User: The target is an HGPRTase-like protein.

Target sequence: MDRLKQSLLDAPIIEKDGYHYFVHPISDGVPMLEPELLREIVIRIIRKAELDEVDKIVTPAAMGIHISTAVSLMTDIPIVVIRKREYGLPGEVALSQETGYSENEMYINDVHEGDRVLVLDDVLSTGGTLRAITDALEQTGADVADVLAVIKKAGPNELDDTDMDVRTLINVDVADGEVVVVDDQGDH

Starting minibinder sequence: RKKIRKIHLQLNKKYLVESKEPLSLDEFIDEALEEAKKVDPEELEKNREEIRAFIILLYPFYKHAQ

Structure prediction before any mutation:
Amino acid sequence: MDRLKQSLLDAPIIEKDGYHYFVHPISDGVPMLEPELLREIVIRIIRKAELDEVDKIVTPAAMGIHISTAVSLMTDIPIVVIRKREYGLPGEVALSQETGYSENEMYINDVHEGDRVLVLDDVLSTGGTLRAITDALEQTGADVADVLAVIKKAGPNELDDTDMDVRTLINVDVADGEVVVVDDQGDH
Amino acid sequence: RKKIRKIHLQLNKKYLVESKEPLSLDEFIDEALEEAKKVDPEELEKNREEIRAFIILLYPFYKHAQ
């Protein structure tokens, strides 16, 4: 099972403002996401994540949704999507607190005290989004059983000086206009 | 509903691991239904069609994991 690794090694790279970025079906929705790649990712998530007694999968829009939907169908665990739309429903929690996420407000609904949750996202880059999500979930009184991202981009992030541990399937960097694999934390 | 979820998680634990010889679809369905029966025979009898549909959905993942 090395489709995730190979898909990243083969990923198109674009240049913007002097920086190189890979473009990948999981993180960007392009190129086309093949069922075989998604199936492999789902298997690796199910093998790695703490799923025992998990009540809800919590994922941010947009690029966490397709991954979480597939995991939900295989595990029968409901999903909660965090998105920019404020509904004002009872128990709604905003991510826009003084955690450094003030310019891009997102809202959590339908997570309650005592819920045991898996946080699932596509990419760990700066870590700001995942930190904001975890802080907001703690305000709800939910128990965060695990936090998982499919891809970790190399570099310093906001989680480095915390005790928050994020599981990842594969760690990559972009060097000399190429994707390089730093660590592939799964096997076949 | 939590009882159905338990069947899902147990079948995932059993079948999403490497094995040497993948079963045919028909053999897989028969074996996975017996495994689901071991997990919760009452829930299997109550929701047999739903659990069988999940087992069919699980099969391409099972083959891929091999």

Advisor: All structures and outcomes here are computed rather than measured, with binding inferred from models of the complex and how their interfaces score.

User: The first candidate is I4L/H8R/N12I/F61Y. Binder His8 and Asn12 hydrogen-bond to the target's Met74 backbone, Ile4 grazes its Asp76, and Phe61 sits against its Arg39, Val42, Ile43 and Met74. What happens?

Advisor: Predicted binding is far weaker, and no reliable pose emerges. Disturbing both backbone hydrogen bonds may contribute, but no single mutation can be blamed. The starting design remains the incumbent, the best so far.

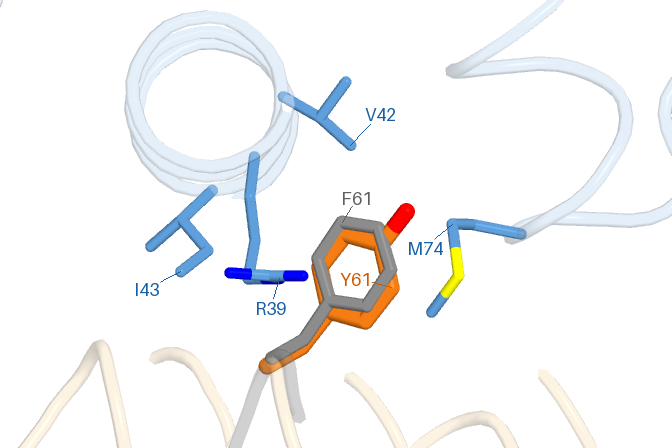
F61Y beside target Arg39, Val42, Ile43 and Met74, with the old side chain gray, the new one orange and target residues blue. Each close-up shows one of several predicted models, with close polar atoms joined by dashes; the text follows the consensus of the predictions, so the two can differ.

User: What about L16W/P60Q/F61Y/H64N? Binder Leu16, Phe61 and His64 all touch target Ile43, Pro60 meets target Arg39, and His64 also hydrogen-bonds to target Glu40.

Advisor: This is a much poorer predicted binder, with no trustworthy placement on the target. Reshaping so much of the packing around Ile43 at once may be the cause.

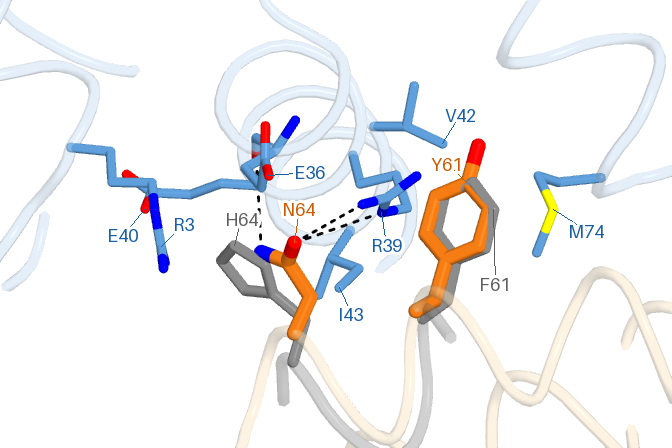
H64N and F61Y with target Arg3, Glu36, Arg39, Glu40, Val42, Ile43 and Met74.

User: How does R5P/N12T fare? Binder Arg5 hydrogen-bonds to the target's Val54 and Asp76 backbones and lies against its Asp76 and Ile77. Asn12 touches target Ile46 as well as Met74.

Advisor: Predicted binding is about the same, so the incumbent stays. Pro5 only brushes Asp76, Thr12 keeps Ile46 but loses the Met74 hydrogen bond, and binder Arg1 loses its salt bridge to Asp76. A repulsion between binder Glu50 and Asp76 also disappears, which might offset these losses.

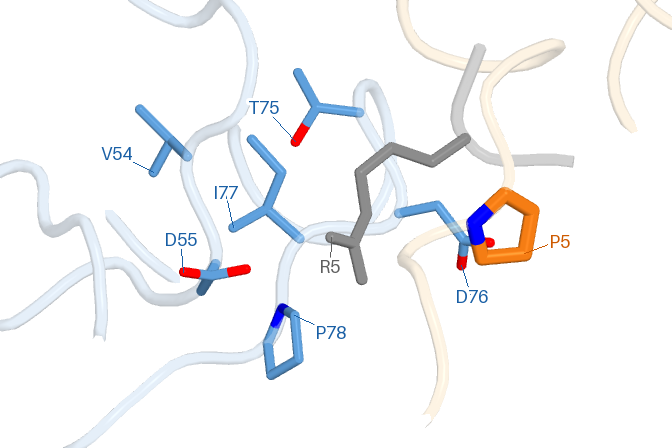
R5P with target Val54, Asp55, Thr75, Asp76, Ile77 and Pro78.

User: And R5K alone, which keeps the positive charge beside target Asp76?

Advisor: It is expected to be a weaker binder. Lys5 retains the target's Val54 hydrogen bond and Ile77 contact but lets go of Asp76. Lysine's single amine probably cannot span the backbone sites that arginine's broad guanidinium group reaches.

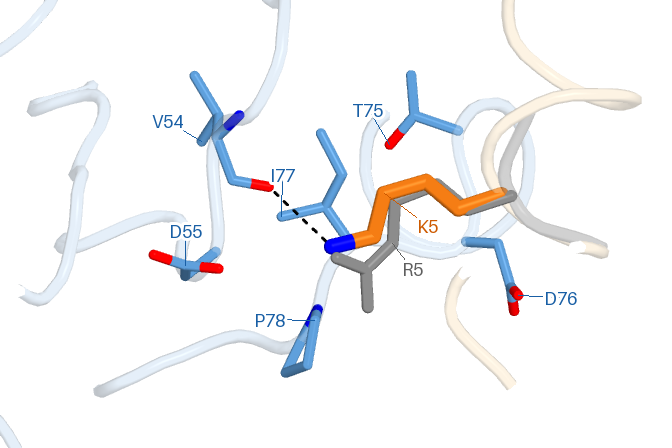
R5K with target Val54, Asp55, Thr75, Asp76, Ile77 and Pro78.

User: Next is R1P/L16F/F54H/A65L. Binder Arg1 pairs with the target's Asp76, Leu16 touches its Ile43, Ile46 and Arg47, Phe54 its Met74, and Ala65 its Ile43.

Advisor: This candidate is inferior by the score. Phe16 adds packing against Arg47, Leu65 reaches target Met1 and His54 still meets Met74. However, the Arg1 salt bridge goes, as does the bond from binder His64 to target Glu40. The polar losses may outweigh the added packing.

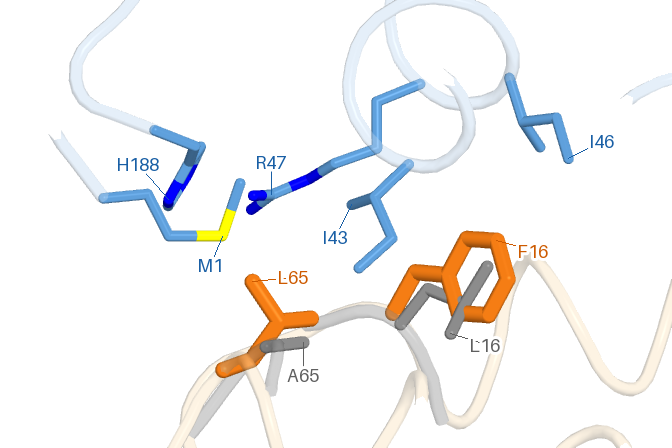
L16F and A65L with target Met1, Ile43, Ile46, Arg47 and His188.

User: What does R5V/F54V/L58W/H64R do? Binder Phe54 and Leu58 both rest on target Met74, while Arg5 and His64 make the hydrogen bonds already described.

Advisor: It is predicted to diminish binding sharply, leaving no dependable pose to inspect. Shrinking one neighbor of Met74 while enlarging another could spoil the fit, and Arg64 might be repelled by target Arg3 and Arg39.

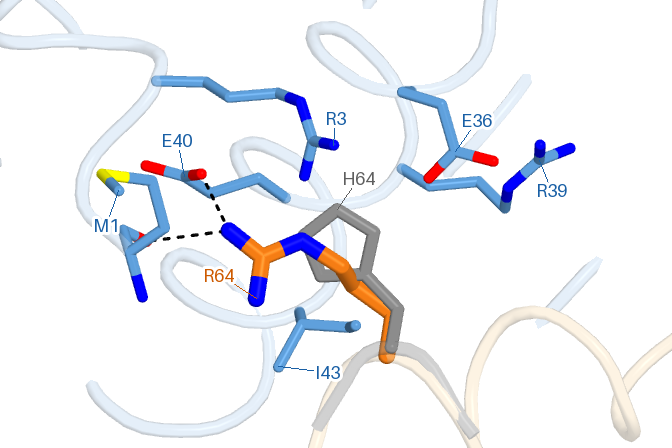
H64R with target Met1, Arg3, Glu36, Arg39, Glu40 and Ile43.

User: What about H64Q alone? Besides bonding to target Glu40, His64 contacts target Arg3, Glu36, Arg39 and Ile43.

Advisor: Predicted binding is stronger, and this becomes the incumbent. Gln64 hydrogen-bonds to the Glu36 backbone and to Arg39. Its flexible amide can both donate and accept hydrogen bonds, which likely suits a carbonyl lying beside an arginine.

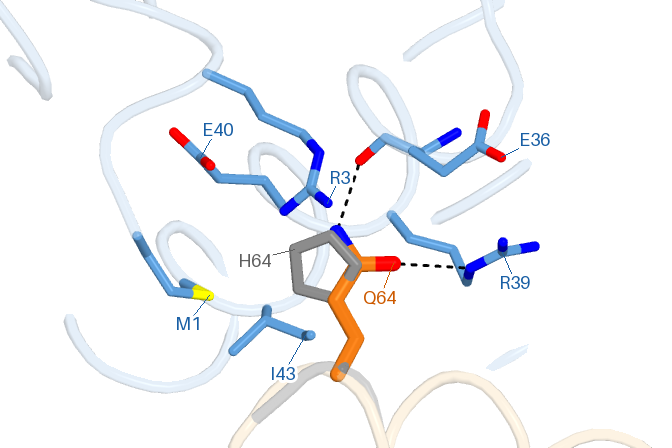
H64Q with target Met1, Arg3, Glu36, Arg39, Glu40 and Ile43.

User: On that background, what does K13R do? Binder Lys13 forms a salt bridge with target Asp52.

Advisor: The score is essentially unchanged, so Lys13 stays. Arg13 makes the same salt bridge, suggesting that either positive residue serves. Binder Arg5 loses its hydrogen bond to target Val54 without an evident net cost.

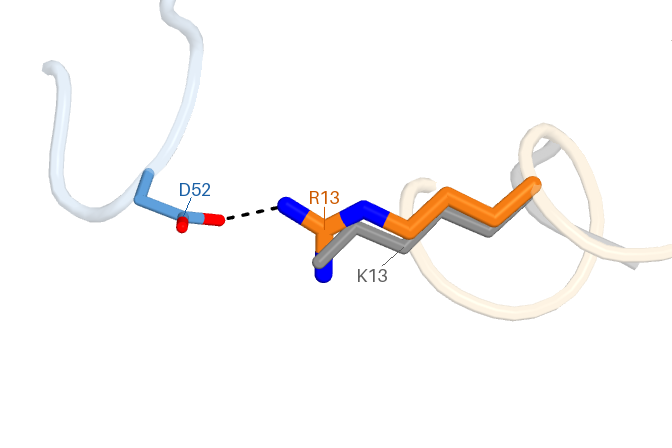
K13R with target Asp52.

User: Consider L9I/L57F. Binder Leu9 lies against target Leu51 and Thr75, and Leu57 against target Met74.

Advisor: The pair gives a better predicted binder, and both mutations carry forward. Ile9 keeps only Thr75, while Phe57 covers target Leu73 as well as Met74, and binder Leu58 loses its Met74 contact. The broader ring may cover this nonpolar patch better, though neither mutation is tested alone.

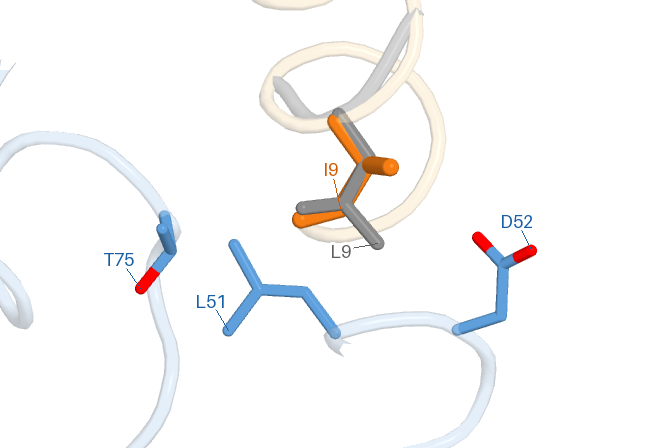
L9I with target Leu51, Asp52 and Thr75.

User: How about R5I/I9E/P60D/Q64W? Binder Arg5 now touches the target's Asp76 and Ile77, Ile9 its Thr75, Pro60 its Arg39, and Gln64 its Glu36 and Arg39.

Advisor: Predicted binding is much weaker, and the binder finds no convincing position. Plausibly, losing the Arg5 and Gln64 hydrogen bonds compounds the cost of putting a charge into the packing at position 9.

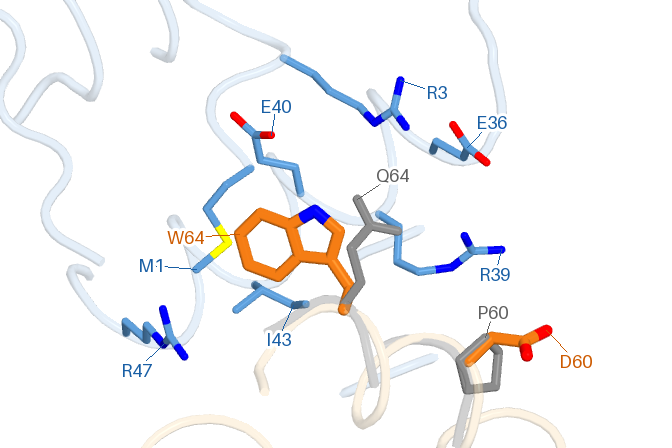
Q64W and P60D with target Met1, Arg3, Glu36, Arg39, Glu40, Ile43 and Arg47.

User: And R5E by itself, reversing the charge of the residue bonded to the target's Asp76 backbone?

Advisor: It is far inferior by the score. Glu5 merely skims target Val54, Thr75, Asp76 and Ile77. Since proline is tolerated here alongside N12T, lost contacts may be only part of the cause, with repulsion from target Asp55 and Asp76 likely adding to it.

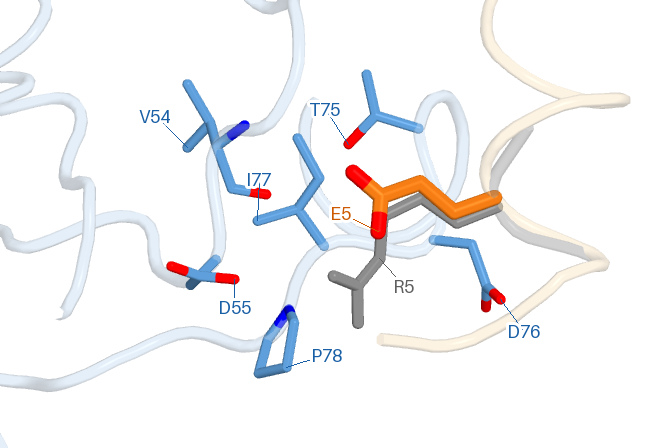
R5E with target Val54, Asp55, Thr75, Asp76, Ile77 and Pro78.

User: What happens with N12A/N47K? Binder Asn12 touches target Ile46 and bonds to the Met74 backbone, whereas binder Asn47, in a loop, has no lasting target contact.

Advisor: This is predicted to boost binding and becomes the incumbent. Ala12 nestles against Met74, and Lys47 still has no steady partner. Binder Leu16 regains target Ile43, and Leu58 regains Met74. A small, helix-favoring alanine may let its neighbors settle closer, though the added charge of Lys47 could also matter.

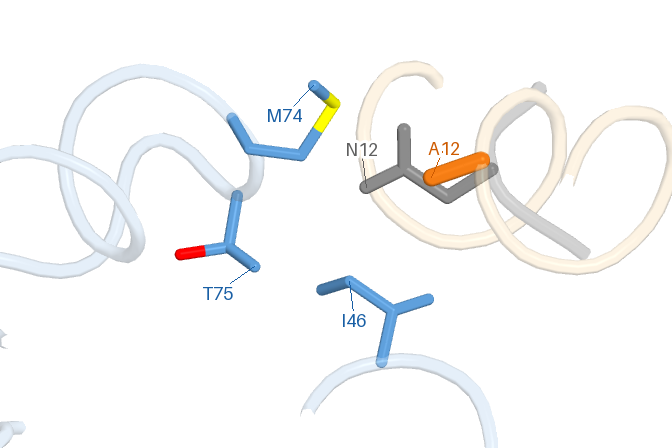
N12A with target Ile46, Met74 and Thr75.

User: Next comes Q10Y/E18P/P22I/S24T. Binder Gln10 is in the first helix and the others are in a loop. Only Glu18 even grazes the target, at Arg47.

Advisor: It is expected to be a stronger binder, so all four mutations are kept. Pro18 still only grazes Arg47, and the others make no steady contact. Elsewhere, binder Lys6 gains a salt bridge to target Glu53, and Lys13 trades target Asp52 for hydrogen bonds to the target's Ile46 and Ala49 backbones. Binder Phe57 and Pro60 ease off target Leu73 and Arg39, respectively. The benefit seems indirect, perhaps through a change in loop shape.

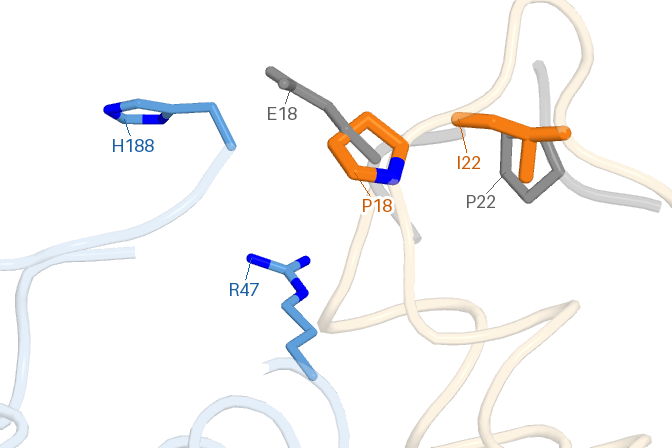
E18P and P22I with target Arg47 and His188.

User: What if F57L/Q64H restores two starting residues? Binder Phe57 now rests on target Met74, and Gln64 bonds to target Glu36 and Arg39 while touching Ile43.

Advisor: The result is a much poorer predicted binder. Leu57 has no steady contact, and His64 bonds to target Glu40 again. Binder His8 and Ala12 also lose their hold on Met74. This supports the value of Phe57 and Gln64 without separating their contributions.

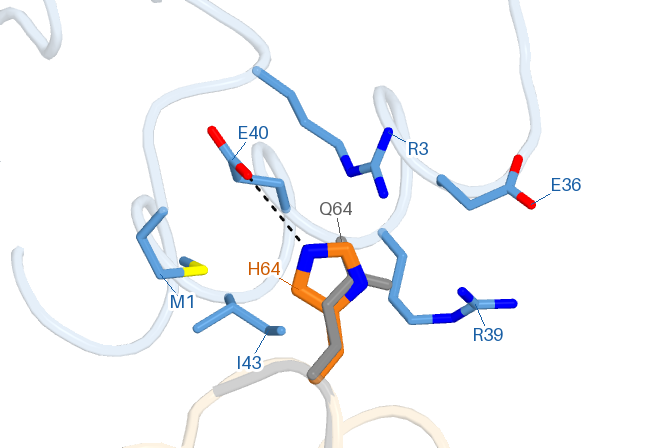
Q64H with target Met1, Arg3, Glu36, Arg39, Glu40 and Ile43.

User: How does R5Y/A65V compare? Binder Arg5 still holds target Asp76 and Ile77, while Ala65 touches target Ile43 and bonds through its backbone to target Arg47.

Advisor: Predicted binding is far weaker. Tyr5 lies against target Asp52 instead, and Val65 keeps only Ile43. The salt bridges from binder Lys2 and Lys6 to target Asp55 and Glu53 vanish, along with the His8 hydrogen bond, suggesting that the first helix is displaced.

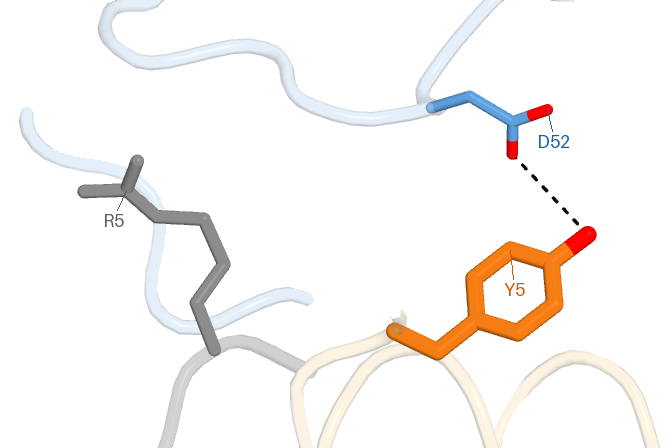
R5Y with target Asp52, the old binder laid onto the new pose.

User: What about F54L/F57T/L58Q/P60Y? Binder Phe54, Phe57 and Leu58 cluster on target Met74, and Pro60 just brushes target Arg39.

Advisor: This candidate is greatly inferior by the score. Leu54 and Tyr60 hardly reach the target, Thr57 still touches Met74, and Gln58 bonds to its backbone, while binder His8 and Ala12 lose their Met74 contacts. Smaller or more polar side chains probably enclose the methionine less well.

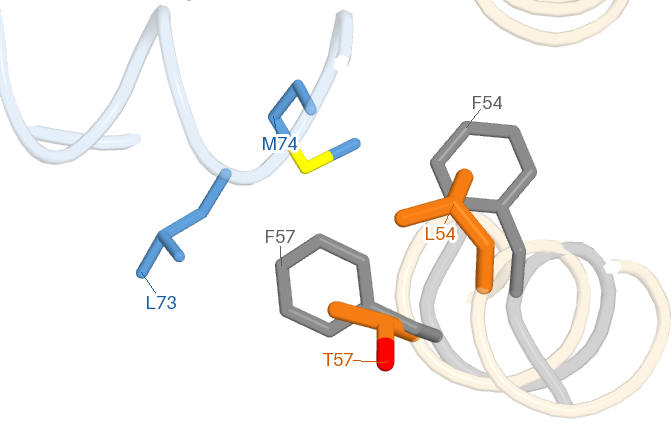
F54L and F57T with target Leu73 and Met74.

User: And R1Y/I9Y? Binder Arg1 pairs with target Asp76, and Ile9 now fits against target Leu51, Thr75 and Ile77.

Advisor: These mutations are predicted to diminish binding greatly. Tyr1 has no steady contact. Tyr9 keeps Leu51 and Thr75 and bonds to target Asp52, and binder Pro60 regains target Arg39, but the Lys2 and Lys6 salt bridges and the His8 hydrogen bond are lost. The missing charge, the added bulk or both may unseat the first helix.

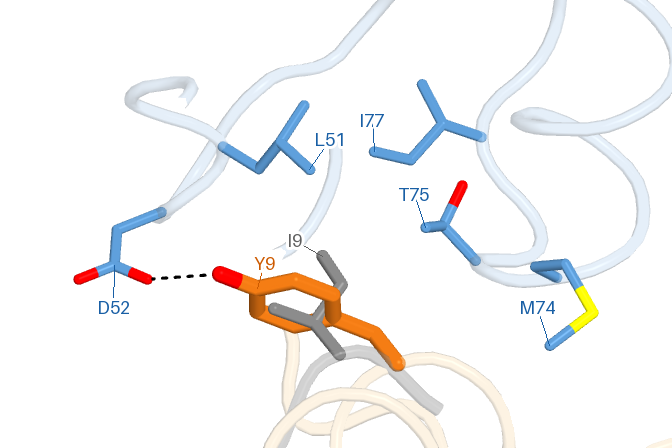
I9Y with target Leu51, Asp52, Met74, Thr75 and Ile77.

User: What does R1N/F61I do? It alters the same salt bridge to target Asp76, plus the binder ring lying against target Arg39, Val42, Ile43 and Met74.

Advisor: It is expected to be a far weaker binder, so the incumbent stands. Asn1 scarcely reaches Asp76, and Ile61 misses Val42. Binder His8 and Ala12 lose Met74, and Gln64 loses Ile43. Isoleucine may underfill the ring's site, but that cannot be separated from the lost salt bridge.

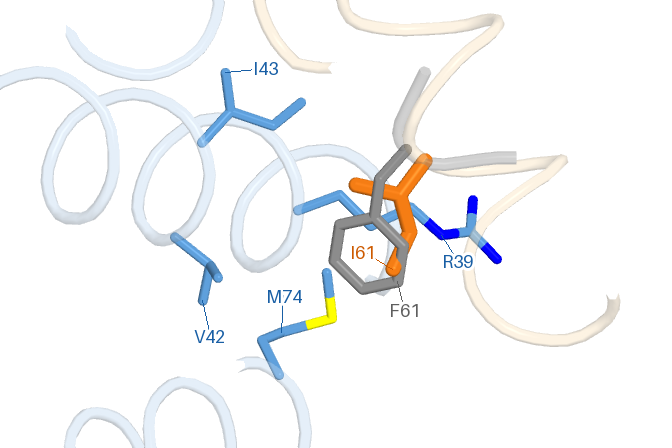
F61I with target Arg39, Val42, Ile43 and Met74.

User: Which design is best overall?

Advisor: It is the one carrying L9I/Q10Y/N12A/E18P/P22I/S24T/N47K/L57F/H64Q, a far better predicted binder than the start, with a confidently modelled interface.

Final sequence: RKKIRKIHIYLAKKYLVPSKEILTLDEFIDEALEEAKKVDPEELEKKREEIRAFIIFLYPFYKQAQ

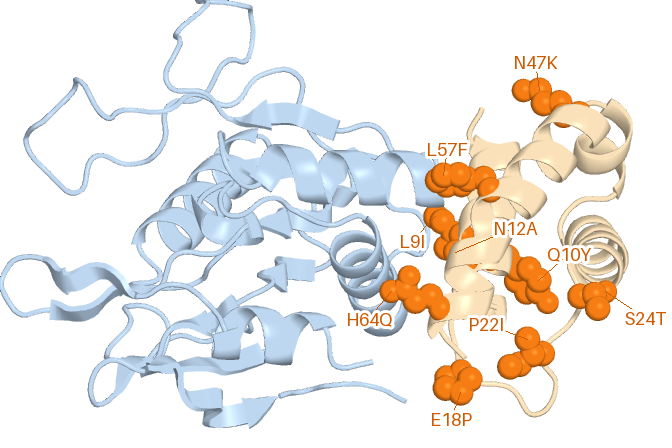
The final complex, with the target pale blue, the binder pale orange and side chains that differ from the start as orange spheres.

User: What does this target want from a binder?

Advisor: The predictions favor a nonpolar core around target Met74, Ile43 and Ile46. Binder Phe54, Phe57, Leu58 and Phe61 surround the methionine together with a small Ala12, while Leu16 and Ala65 help cover the isoleucines. Nearby, the aliphatic binder Ile9 meets target Leu51, Thr75 and Ile77.

They also favor positive side chains at the binder's N-terminal end, facing the target's acidic loops: Arg1 with target Asp76, Lys2 with Asp55, Lys6 with Glu53, and Arg5 on the Asp76 backbone. Other hydrogen bonds complete the interface, from binder His8 and Lys13 to the target backbone and from Gln64 to target Glu36 and Arg39. That glutamine is the only gain traced to a single mutation, and positions outside the interface can apparently help too.

The predictions argue most directly against a negative charge at binder position 5, where even lysine falls short of arginine. Less certainly, because the mutations come in groups, they disfavor removing Arg1, placing tyrosine at 5 or 9, and making positions 54, 57, 58 and 61 smaller or more polar.